Reshaping a nanobody against an EAL domain-containing protein

The starting design is a 123-residue nanobody that sits against its target, an EAL domain-containing protein, mainly through its CDR2 and CDR3 loops. All structures and binding effects here are computed, not measured.

Target: MDEIFESHINNLITSFSFELQPIINASNFKITDYEFLLRSKKSNQFPLNEFNLITQNDTNNTIYMQWLKKVLAQELLKKPAKIISVNLDPQQLIYPSTHVFLSEMAKYHSQLTIEITEQKPLTTKQRPYFSNQLCQLEQLGYKLAFDDIGSGQNTLELLLHELEHFKRVKLSILKFQKLNTKLLAELLTFFHMLAQHEQLELVVEGIDCMEKAELALNHGICLQQGFWWRDLINNQQLNQLHNLGK

Starting nanobody: EVQLVESGGGLVQPGGSLRLSCAASGFTFSSYNMGWFRQAPGQEREFVALIVWLMGSTDYSDSARGRFTISRDNAKNTVYLQMNSLKPEDTGVYFCAAPSLAVFESFDEFEYWGQGTQVTVSS

Predicted structure:
């Protein structure tokens, strides 16, 4: 039974691919770093059900982490050098296989940011260990990012409690799109001021149009990512090829 | 074809000012970021200033910040560099440049260059 299930998990990993999504400084249009995004080869979307299965226990997570180590190492060795953010769910930090991965990749710490996601709630029993696990990541040399503030369990309260461990915070403008523009601007201003005061990098995600890029930049937020930036890069590459052929 | 033509260089005393111009053609100027670079004899070319099309945001090297101002006039397809409080170390050939792609990882990705204009700061 365990051998059949492990064979299924090994077959599952062959369906995984990834995308590197750029993070741009909107004030100078320079790419600063990338986020590693897990993808399904079949759908080209995040494979939620498959990800939940492969990360549900340490045995499965070992297979995932071995795959992740292989593909990340290949990207980290490419020229020019890239800085890459890798997502880890708090529940994955419980697994010994995650700590083996982090130890083995620590030689790349200057090129790796560990982005703490919001997928599953921390239990009251787990919460005391969370701070210690963040400290261990820092001792290995990793820069930590707090993902998608205000989503799931990544509350403002949690950020403020663990603030000393993070160098970057990420805010999704899409999670607040029901706010009118005036209220959204006040929210952006608040997080900009918080980041400045606490010496954090603030990244705004979910930039899906030029107006949102302008809004964020006008309120001091230079680091941005989203489909508008990705589409701009892709369209310019196509226009560049067309212009050269004329 | 893409063409960038600089003008406005010359000899100036320390503390003086110059205004460089770069006339651009062969592309949709308003949709491209524009930069100024300089090169002293025997030195590598270095970044001076950048202006992007989004909101007209600007960026400067540390040596230029506070003394130089980059601007653009989209109606004239021209980018400018106003240089104030010039120092002998500002001496060099100044190049107008544009990236082939607006979003870039490094200045090595700038593909379009003018011929350059000489700026000499000496008493």
């Amino acid at each position: 039974m365990d051998e059949i299930f492990e064979s299924h998990i090994n077959n599952l990993i062959t369906s995984f691919s990834f995308e590197l999504q750029p993070i741009i400084n909107a004030s100078n249009f320079k790419i600063t770093d990338y986020e590693f995004l897990l993808r399904s080869k079949k759908s080209n979307q995040f494979p939620l059900n498959e990800f939940n299965l492969i990360t549900q226990n340490d045995t499965n997570n070992t297979i995932y982490m071995q795959w992740l180590k292989k593909v990340l190492a290949q990207e980290l060795l490419k020229k020019p050098a890239k800085i890459i953010s890798v997502n880890l769910d708090p529940q994955q930090l419980i697994y010994p296989s995650t700590h083996v991965f982090l130890s083995e990749m620590a030689k790349y710490h200057s090129q790796l940011t560990i982005e703490i996601t919001e997928q599953k709630p921390l239990t009251t029993k787990q919460r005391p260990y969370f701070s210690n696990q963040l400290c261990q990541l820092e001792q290995l040399g990793y820069k930590l990012a707090f993902d998608d503030i205000g989503s799931g369990q990544n509350t403002l309260e949690l950020l403020l409690h663990e603030l000393e461990h993070f160098k970057r915070v990420k805010l999704s403008i899409l999670k607040f799109q029901k706010l009118n523009t005036k209220l959204l601007a006040e929210l952006l201003t608040f997080f900009h001021m918080l980041a400045q005061h606490e010496q954090l990098e603030l990244v705004v995600e979910g930039i899906d149009c030029m107006e949102k890029a302008e809004l964020a930049l006008n309120h001091g937020i230079c680091l941005q990512q989203g489909f508008w930036w990705r589409d701009l890069i892709n369209n310019q590459q196509l226009n560049q090829l067309h212009n050269l052929g004329k | 074809e893409v063409q960038l033509v600089e003008s406005g260089g010359g000899l100036v005393q320390p503390g003086g000012s110059l205004r460089l111009s770069c006339a651009a053609s062969g592309f949709t100027f308003s949709s491209y970021n524009m930069g100024w670079f300089r090169q002293a004899p025997g030195q590598e070319r270095e970044f001076v200033a950048l202006i992007v099309w989004l909101m007209g945001s600007t960026d400067y090297s540390d040596s230029a910040r506070g003394r130089f101002t980059i601007s653009r006039d989209n109606a004239k397809n021209t980018v400018y560099l106003q240089m104030n409080s010039l120092k002998p170390e500002d001496t060099g050939v100044y190049f107008c440049a544009a990236p082939s792609l607006a979003v870039f990882e490094s200045f090595d990705e700038f593909e379009y260059w003018g011929q350059g204009t000489q700026v000499t700061v000496s008493s």

Numbering runs sequentially along each chain, without an antibody scheme. CDR2 covers the target's Ser27, Asn28 and Phe29 and reaches helical residues including Met210, Leu217 and Trp228. CDR3 lies along the target strand from Phe29 to Ile31 and also meets Tyr34 and Gln236. Each variant is made from, and compared with, the best design so far, called the parent.

1. What do p.Trp53Arg, p.Leu54Gly and p.Ser57Val do together in CDR2? Trp53 touches target Phe29, Met210 and Trp228; Leu54 meets Phe29, Glu214, Leu217 and Trp229; Ser57 rests on Ser27. Result: The calculation strongly disfavors the variant. It cannot be placed reliably, perhaps because two hydrophobic side chains are lost from a largely nonpolar patch.

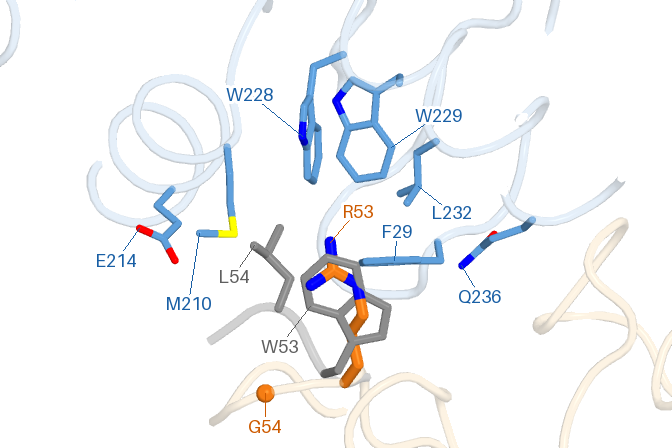
Changes p.Trp53Arg and p.Leu54Gly overlaid on the parent's pose, with old side chains gray, new ones orange, and target residues including Phe29, Met210 and Trp228 blue. Throughout, dashed lines are the polar contacts of just the one model drawn; only those that persist from model to model count as bonds in the text.

2. How do p.Asn33Val, p.Val52Tyr and p.Trp53Lys fare? Asn33, in CDR1, touches target Phe29, Val52 spans Ser27 to Phe29, and Trp53 meets Phe29, Met210 and Trp228. Result: Binding is predicted to weaken sharply, and no dependable pose emerges. Bulk at 52 or charge at 53 could be responsible, but the changes are not separated.

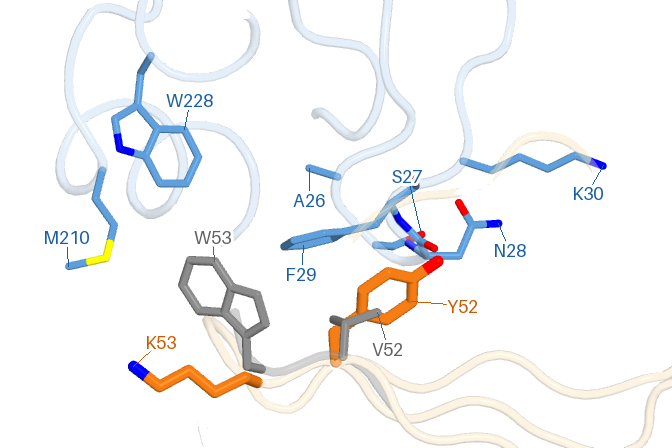
Changes p.Val52Tyr and p.Trp53Lys overlaid on the parent's pose, near target Asn28, Phe29 and Trp228.

3. What about p.Asn33His alone, where the asparagine lies against target Phe29? Result: The calculation favors it, and it becomes the parent. His33 still touches Phe29, and its ring may suit that aromatic neighbor. The pose also shifts: binder Tyr32 gains target Leu238, Met55 gains Phe29, and Leu54 trades Glu214 for Trp228, while Val52 leaves Ser27 and Trp53 leaves Trp228.

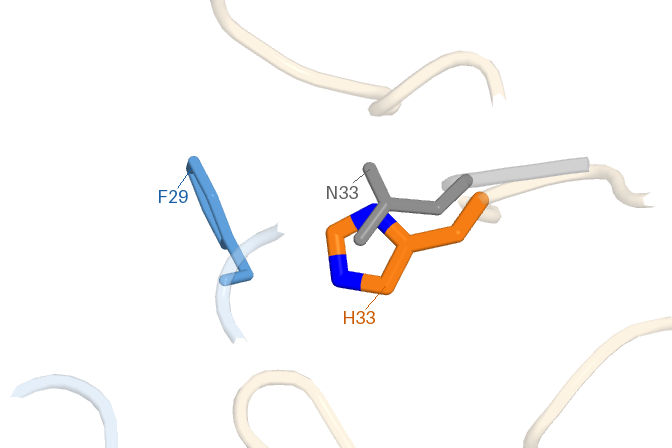
Change p.Asn33His beside target Phe29.

4. What follows from p.Asp59Tyr, p.Ser100Arg and p.Leu101Val? Asp59, in CDR2, hydrogen-bonds to target Asn28; in CDR3, Ser100 shares a backbone hydrogen bond with Leu238 and Leu101 touches Gln236. Result: The trio is predicted to diminish binding greatly. Tyr59 meets Asn28 without the hydrogen bond, Arg100 and Val101 only graze the target, and binder Ser57 loses its bond to Ser27. The missing hydrogen bonds plausibly contribute.

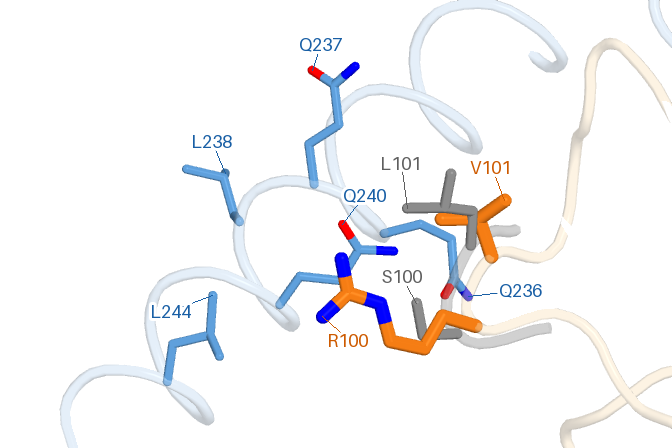
Changes p.Ser100Arg and p.Leu101Val near target Gln236, Leu238 and Gln240.

5. How does the parent take p.Thr28Gln, p.Ala102Met and p.Glu105Tyr? Thr28, in CDR1, brushes target Asn239. In CDR3, Ala102 bonds backbone to backbone with Gln236, and Glu105 touches Ile31 and hydrogen-bonds to Tyr34. Result: The variant is heavily disfavored by the calculation, and its placement is uncertain. The larger CDR3 side chains may keep the loop from seating.

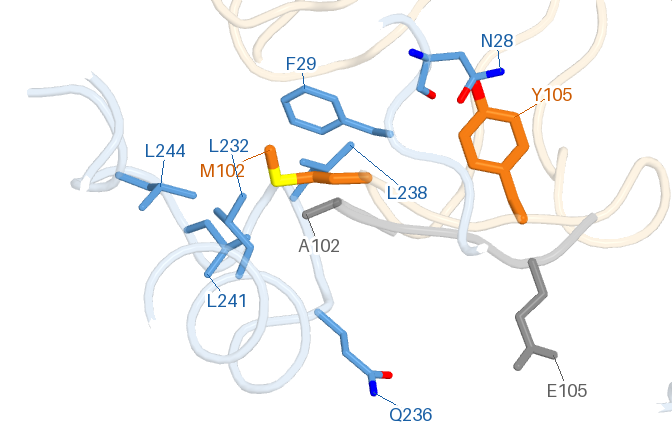
Changes p.Ala102Met and p.Glu105Tyr overlaid on the parent's pose, near target Phe29, Leu232 and Gln236.

6. What does p.Val52Thr do where valine rests on target Asn28 and Phe29? Result: It is predicted to weaken binding. Threonine keeps both contacts, but binder Met55 loses Phe29 and Trp229. In this parent, swapping a methyl for a hydroxyl may disturb nearby packing.

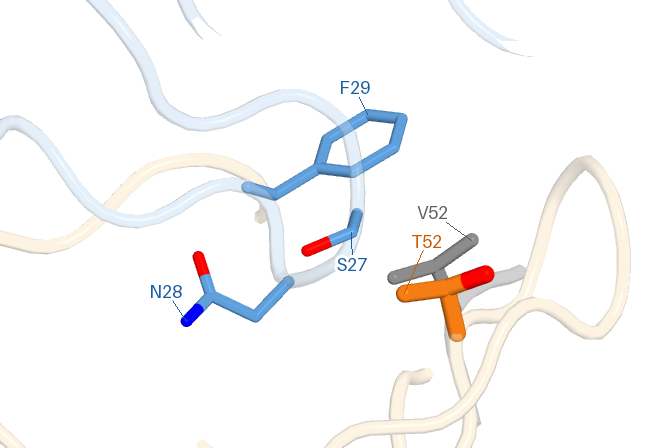
Change p.Val52Thr beside target Ser27, Asn28 and Phe29.

7. And p.Ser57Gly? The serine touches target Ser27 and hydrogen-bonds to its backbone. Result: Predicted binding falls steeply, with no trustworthy pose. Glycine removes the hydroxyl and adds flexibility, which may unsettle CDR2 in this parent.

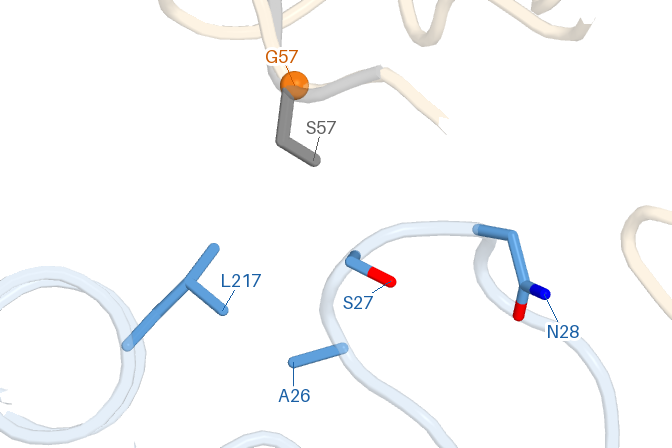
Change p.Ser57Gly overlaid on the parent's pose, near target Ser27 and Asn28.

8. What happens when p.Val52Thr and p.Ser57Gly come with p.Phe107Tyr? Val52 touches target Asn28 and Phe29, Ser57 bonds to Ser27, and Phe107, in CDR3, has no lasting contact. Result: The combination is predicted to boost binding, and all three changes enter the parent. Thr52 retains valine's partners, Gly57 skims Ser27, and Tyr107 reaches Lys30. Binder Val103 gains Ile24 and Trp229, although Met55 loses Trp229, Phe104 loses its packing against Phe29, and Ser100 loses its bond to Leu238. Tyrosine may offset two individually unfavorable changes, or those two may work differently together; no variant isolates it.

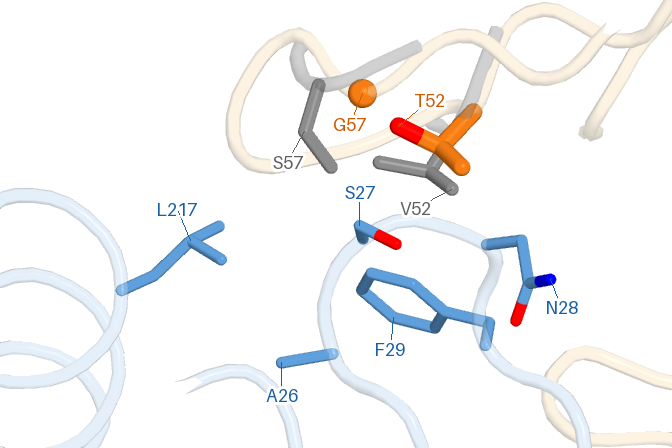
Changes p.Val52Thr and p.Ser57Gly beside target Ser27, Asn28 and Phe29.

9. How does p.Met55Tyr fare in CDR2? Methionine lies among target Phe29, Ala213, Glu214, Leu217 and Trp228. Result: The calculation disfavors it. Tyrosine keeps those neighbors and adds a hydrogen bond to the Met210 backbone, so the contacts do not explain the loss. A rigid ring may fit less comfortably than an aliphatic chain.

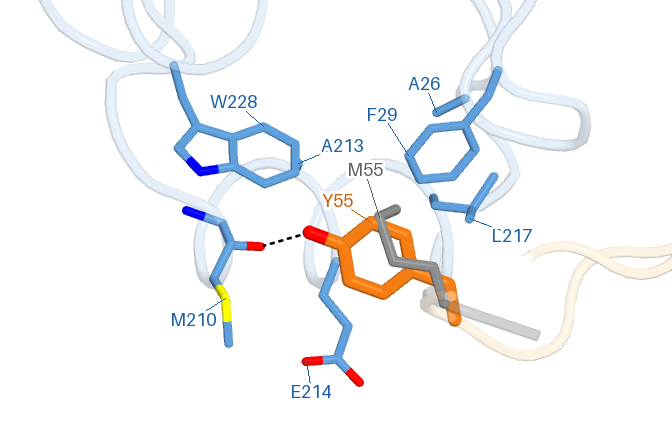
Change p.Met55Tyr among target Phe29, Met210, Glu214 and Leu217.

10. What comes of p.Tyr32Ser, p.Leu54Val and p.Tyr112His? Tyr32, in CDR1, grazes target Gln240; Leu54 touches Phe29, Met210 and Trp228; Tyr112, in CDR3, has no regular partner. Result: Predicted binding is about unchanged, and the parent stays. Val54 keeps Phe29 and Met210, while Ser32 and His112 make no stable contact. A smaller hydrophobic residue at 54 seems adequate in this combination.

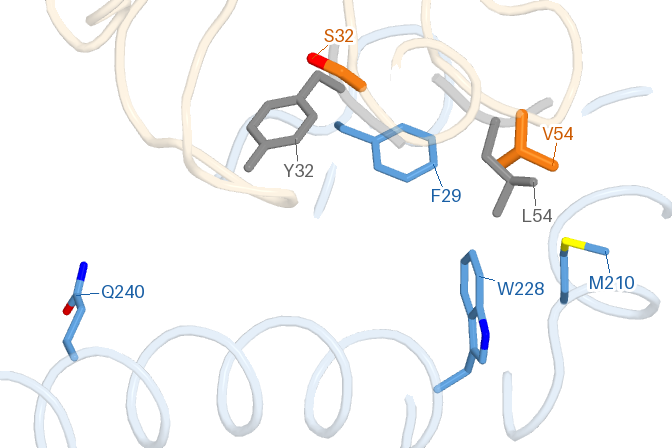
Changes p.Leu54Val and p.Tyr32Ser with target Phe29, Met210, Trp228 and Gln240.

11. What does p.Pro99Asn do at a CDR3 position with no sustained target contact? Result: It is predicted to strengthen binding and is carried forward. Asn99 makes no sustained contact either, but binder Phe104 settles against target Phe29 again. The effect is probably indirect, perhaps from releasing proline's constraint on the backbone.

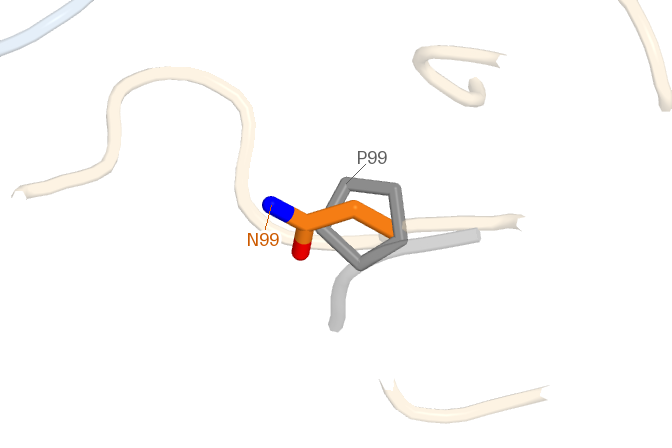
Change p.Pro99Asn, with no target residue close enough to show.

12. What is the effect of p.Phe104Ser? This CDR3 phenylalanine lies against target Phe29 and Lys30, and its backbone hydrogen-bonds to those of Phe29 and Ile31. Result: The change is predicted to diminish binding severely, leaving no reliable pose. Serine could form the same backbone bonds, so the ring probably helps hold this segment in place.

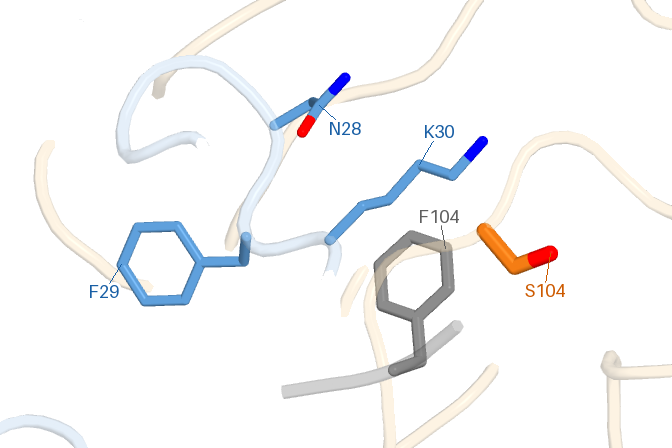
Change p.Phe104Ser overlaid on the parent's pose, near target Asn28, Phe29 and Lys30.

13. How does p.Met55Leu compare, at the site lined by target Phe29, Ala213, Glu214, Leu217 and Trp228? Result: The calculation finds little difference, so methionine stays. Leucine touches Phe29, Met210 and Glu214, and binder Trp53 loses Leu232. An aliphatic side chain of similar size apparently serves about as well.

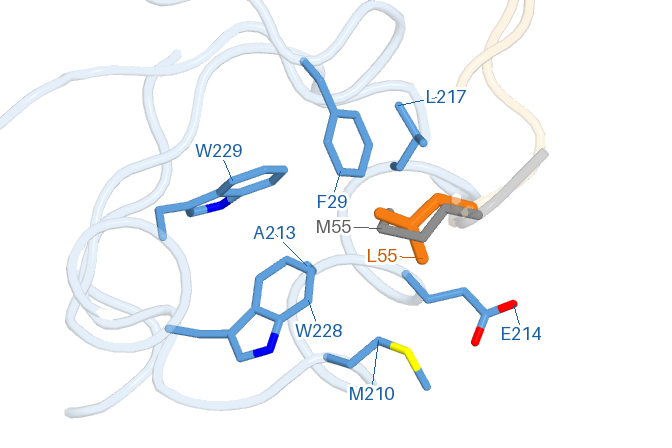
Change p.Met55Leu among target Phe29, Met210, Glu214 and Leu217.

14. What about p.Thr52Asn, where threonine sits against target Asn28 and Phe29? Result: It is strongly disfavored by the calculation. Asn52 keeps Phe29 and hydrogen-bonds to the Ser27 backbone, but binder Trp53 loses Leu232, and Met55 loses Ala213 and Leu217. A compact, beta-branched residue may position the loop better.

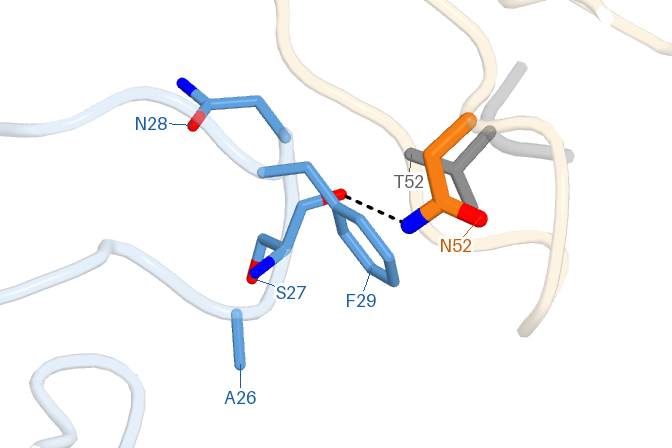
Change p.Thr52Asn beside target Ser27, Asn28 and Phe29.

15. What does p.Glu105Trp bring? The glutamate touches target Ile31 and hydrogen-bonds to Tyr34. Result: Binding is predicted to weaken. Tryptophan lies against Ile31, Tyr34 and Pro80 but lacks the hydrogen bond, which may be worth more than the added packing.

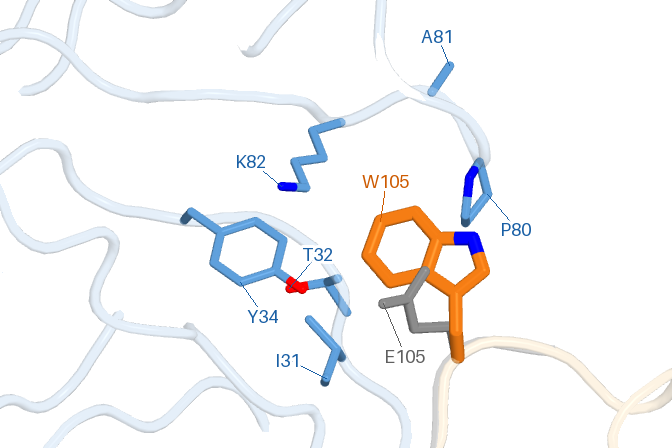
Change p.Glu105Trp near target Ile31, Tyr34 and Pro80.

The best design overall is variant 11, which the calculation favors far above the start. It carries p.Asn33His, p.Val52Thr, p.Ser57Gly, p.Pro99Asn and p.Phe107Tyr, and its interface is modelled with confidence.

Final nanobody: EVQLVESGGGLVQPGGSLRLSCAASGFTFSSYHMGWFRQAPGQEREFVALITWLMGGTDYSDSARGRFTISRDNAKNTVYLQMNSLKPEDTGVYFCAANSLAVFESYDEFEYWGQGTQVTVSS

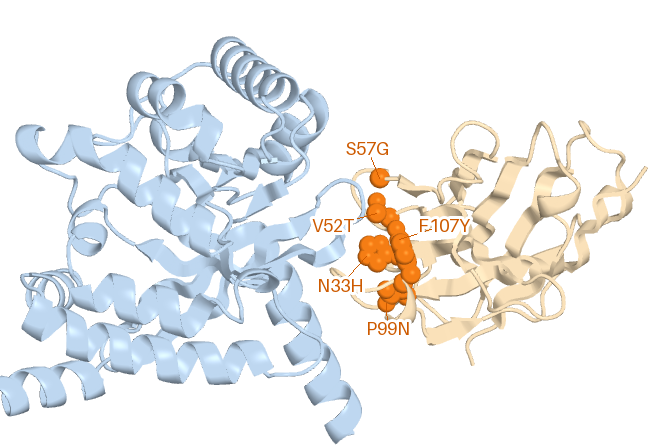
The final complex, with the target pale blue, the binder pale orange, and side chains that differ from the start as orange spheres.

For this target, the predictions favor a binder that surrounds Phe29. On the nanobody, that means histidine at 33, a small beta-branched residue at 52, and hydrophobic side chains at 53 to 55 reaching toward the target helices, with methionine or leucine preferred to tyrosine at 55. In CDR3, the favored design fits Val103 among nonpolar target residues, pairs aromatic Phe104 with the target strand, and has asparagine rather than proline at 99. It keeps hydrogen bonds from binder Asp59, Glu105 and the Ala102 backbone to target Asn28, Tyr34 and Gln236, respectively. Thr52, Gly57 and Tyr107 are supported only as a set.

The predictions argue against serine at 104, asparagine at 52, tryptophan at 105, and introducing Thr52 or Gly57 alone. Combinations that put a positive charge at 53, or rework 59, 100 and 101 together, also fare poorly. Extra bulk or a new hydrogen bond does not by itself improve predicted binding, so each change is best judged with the rest of its loop in view.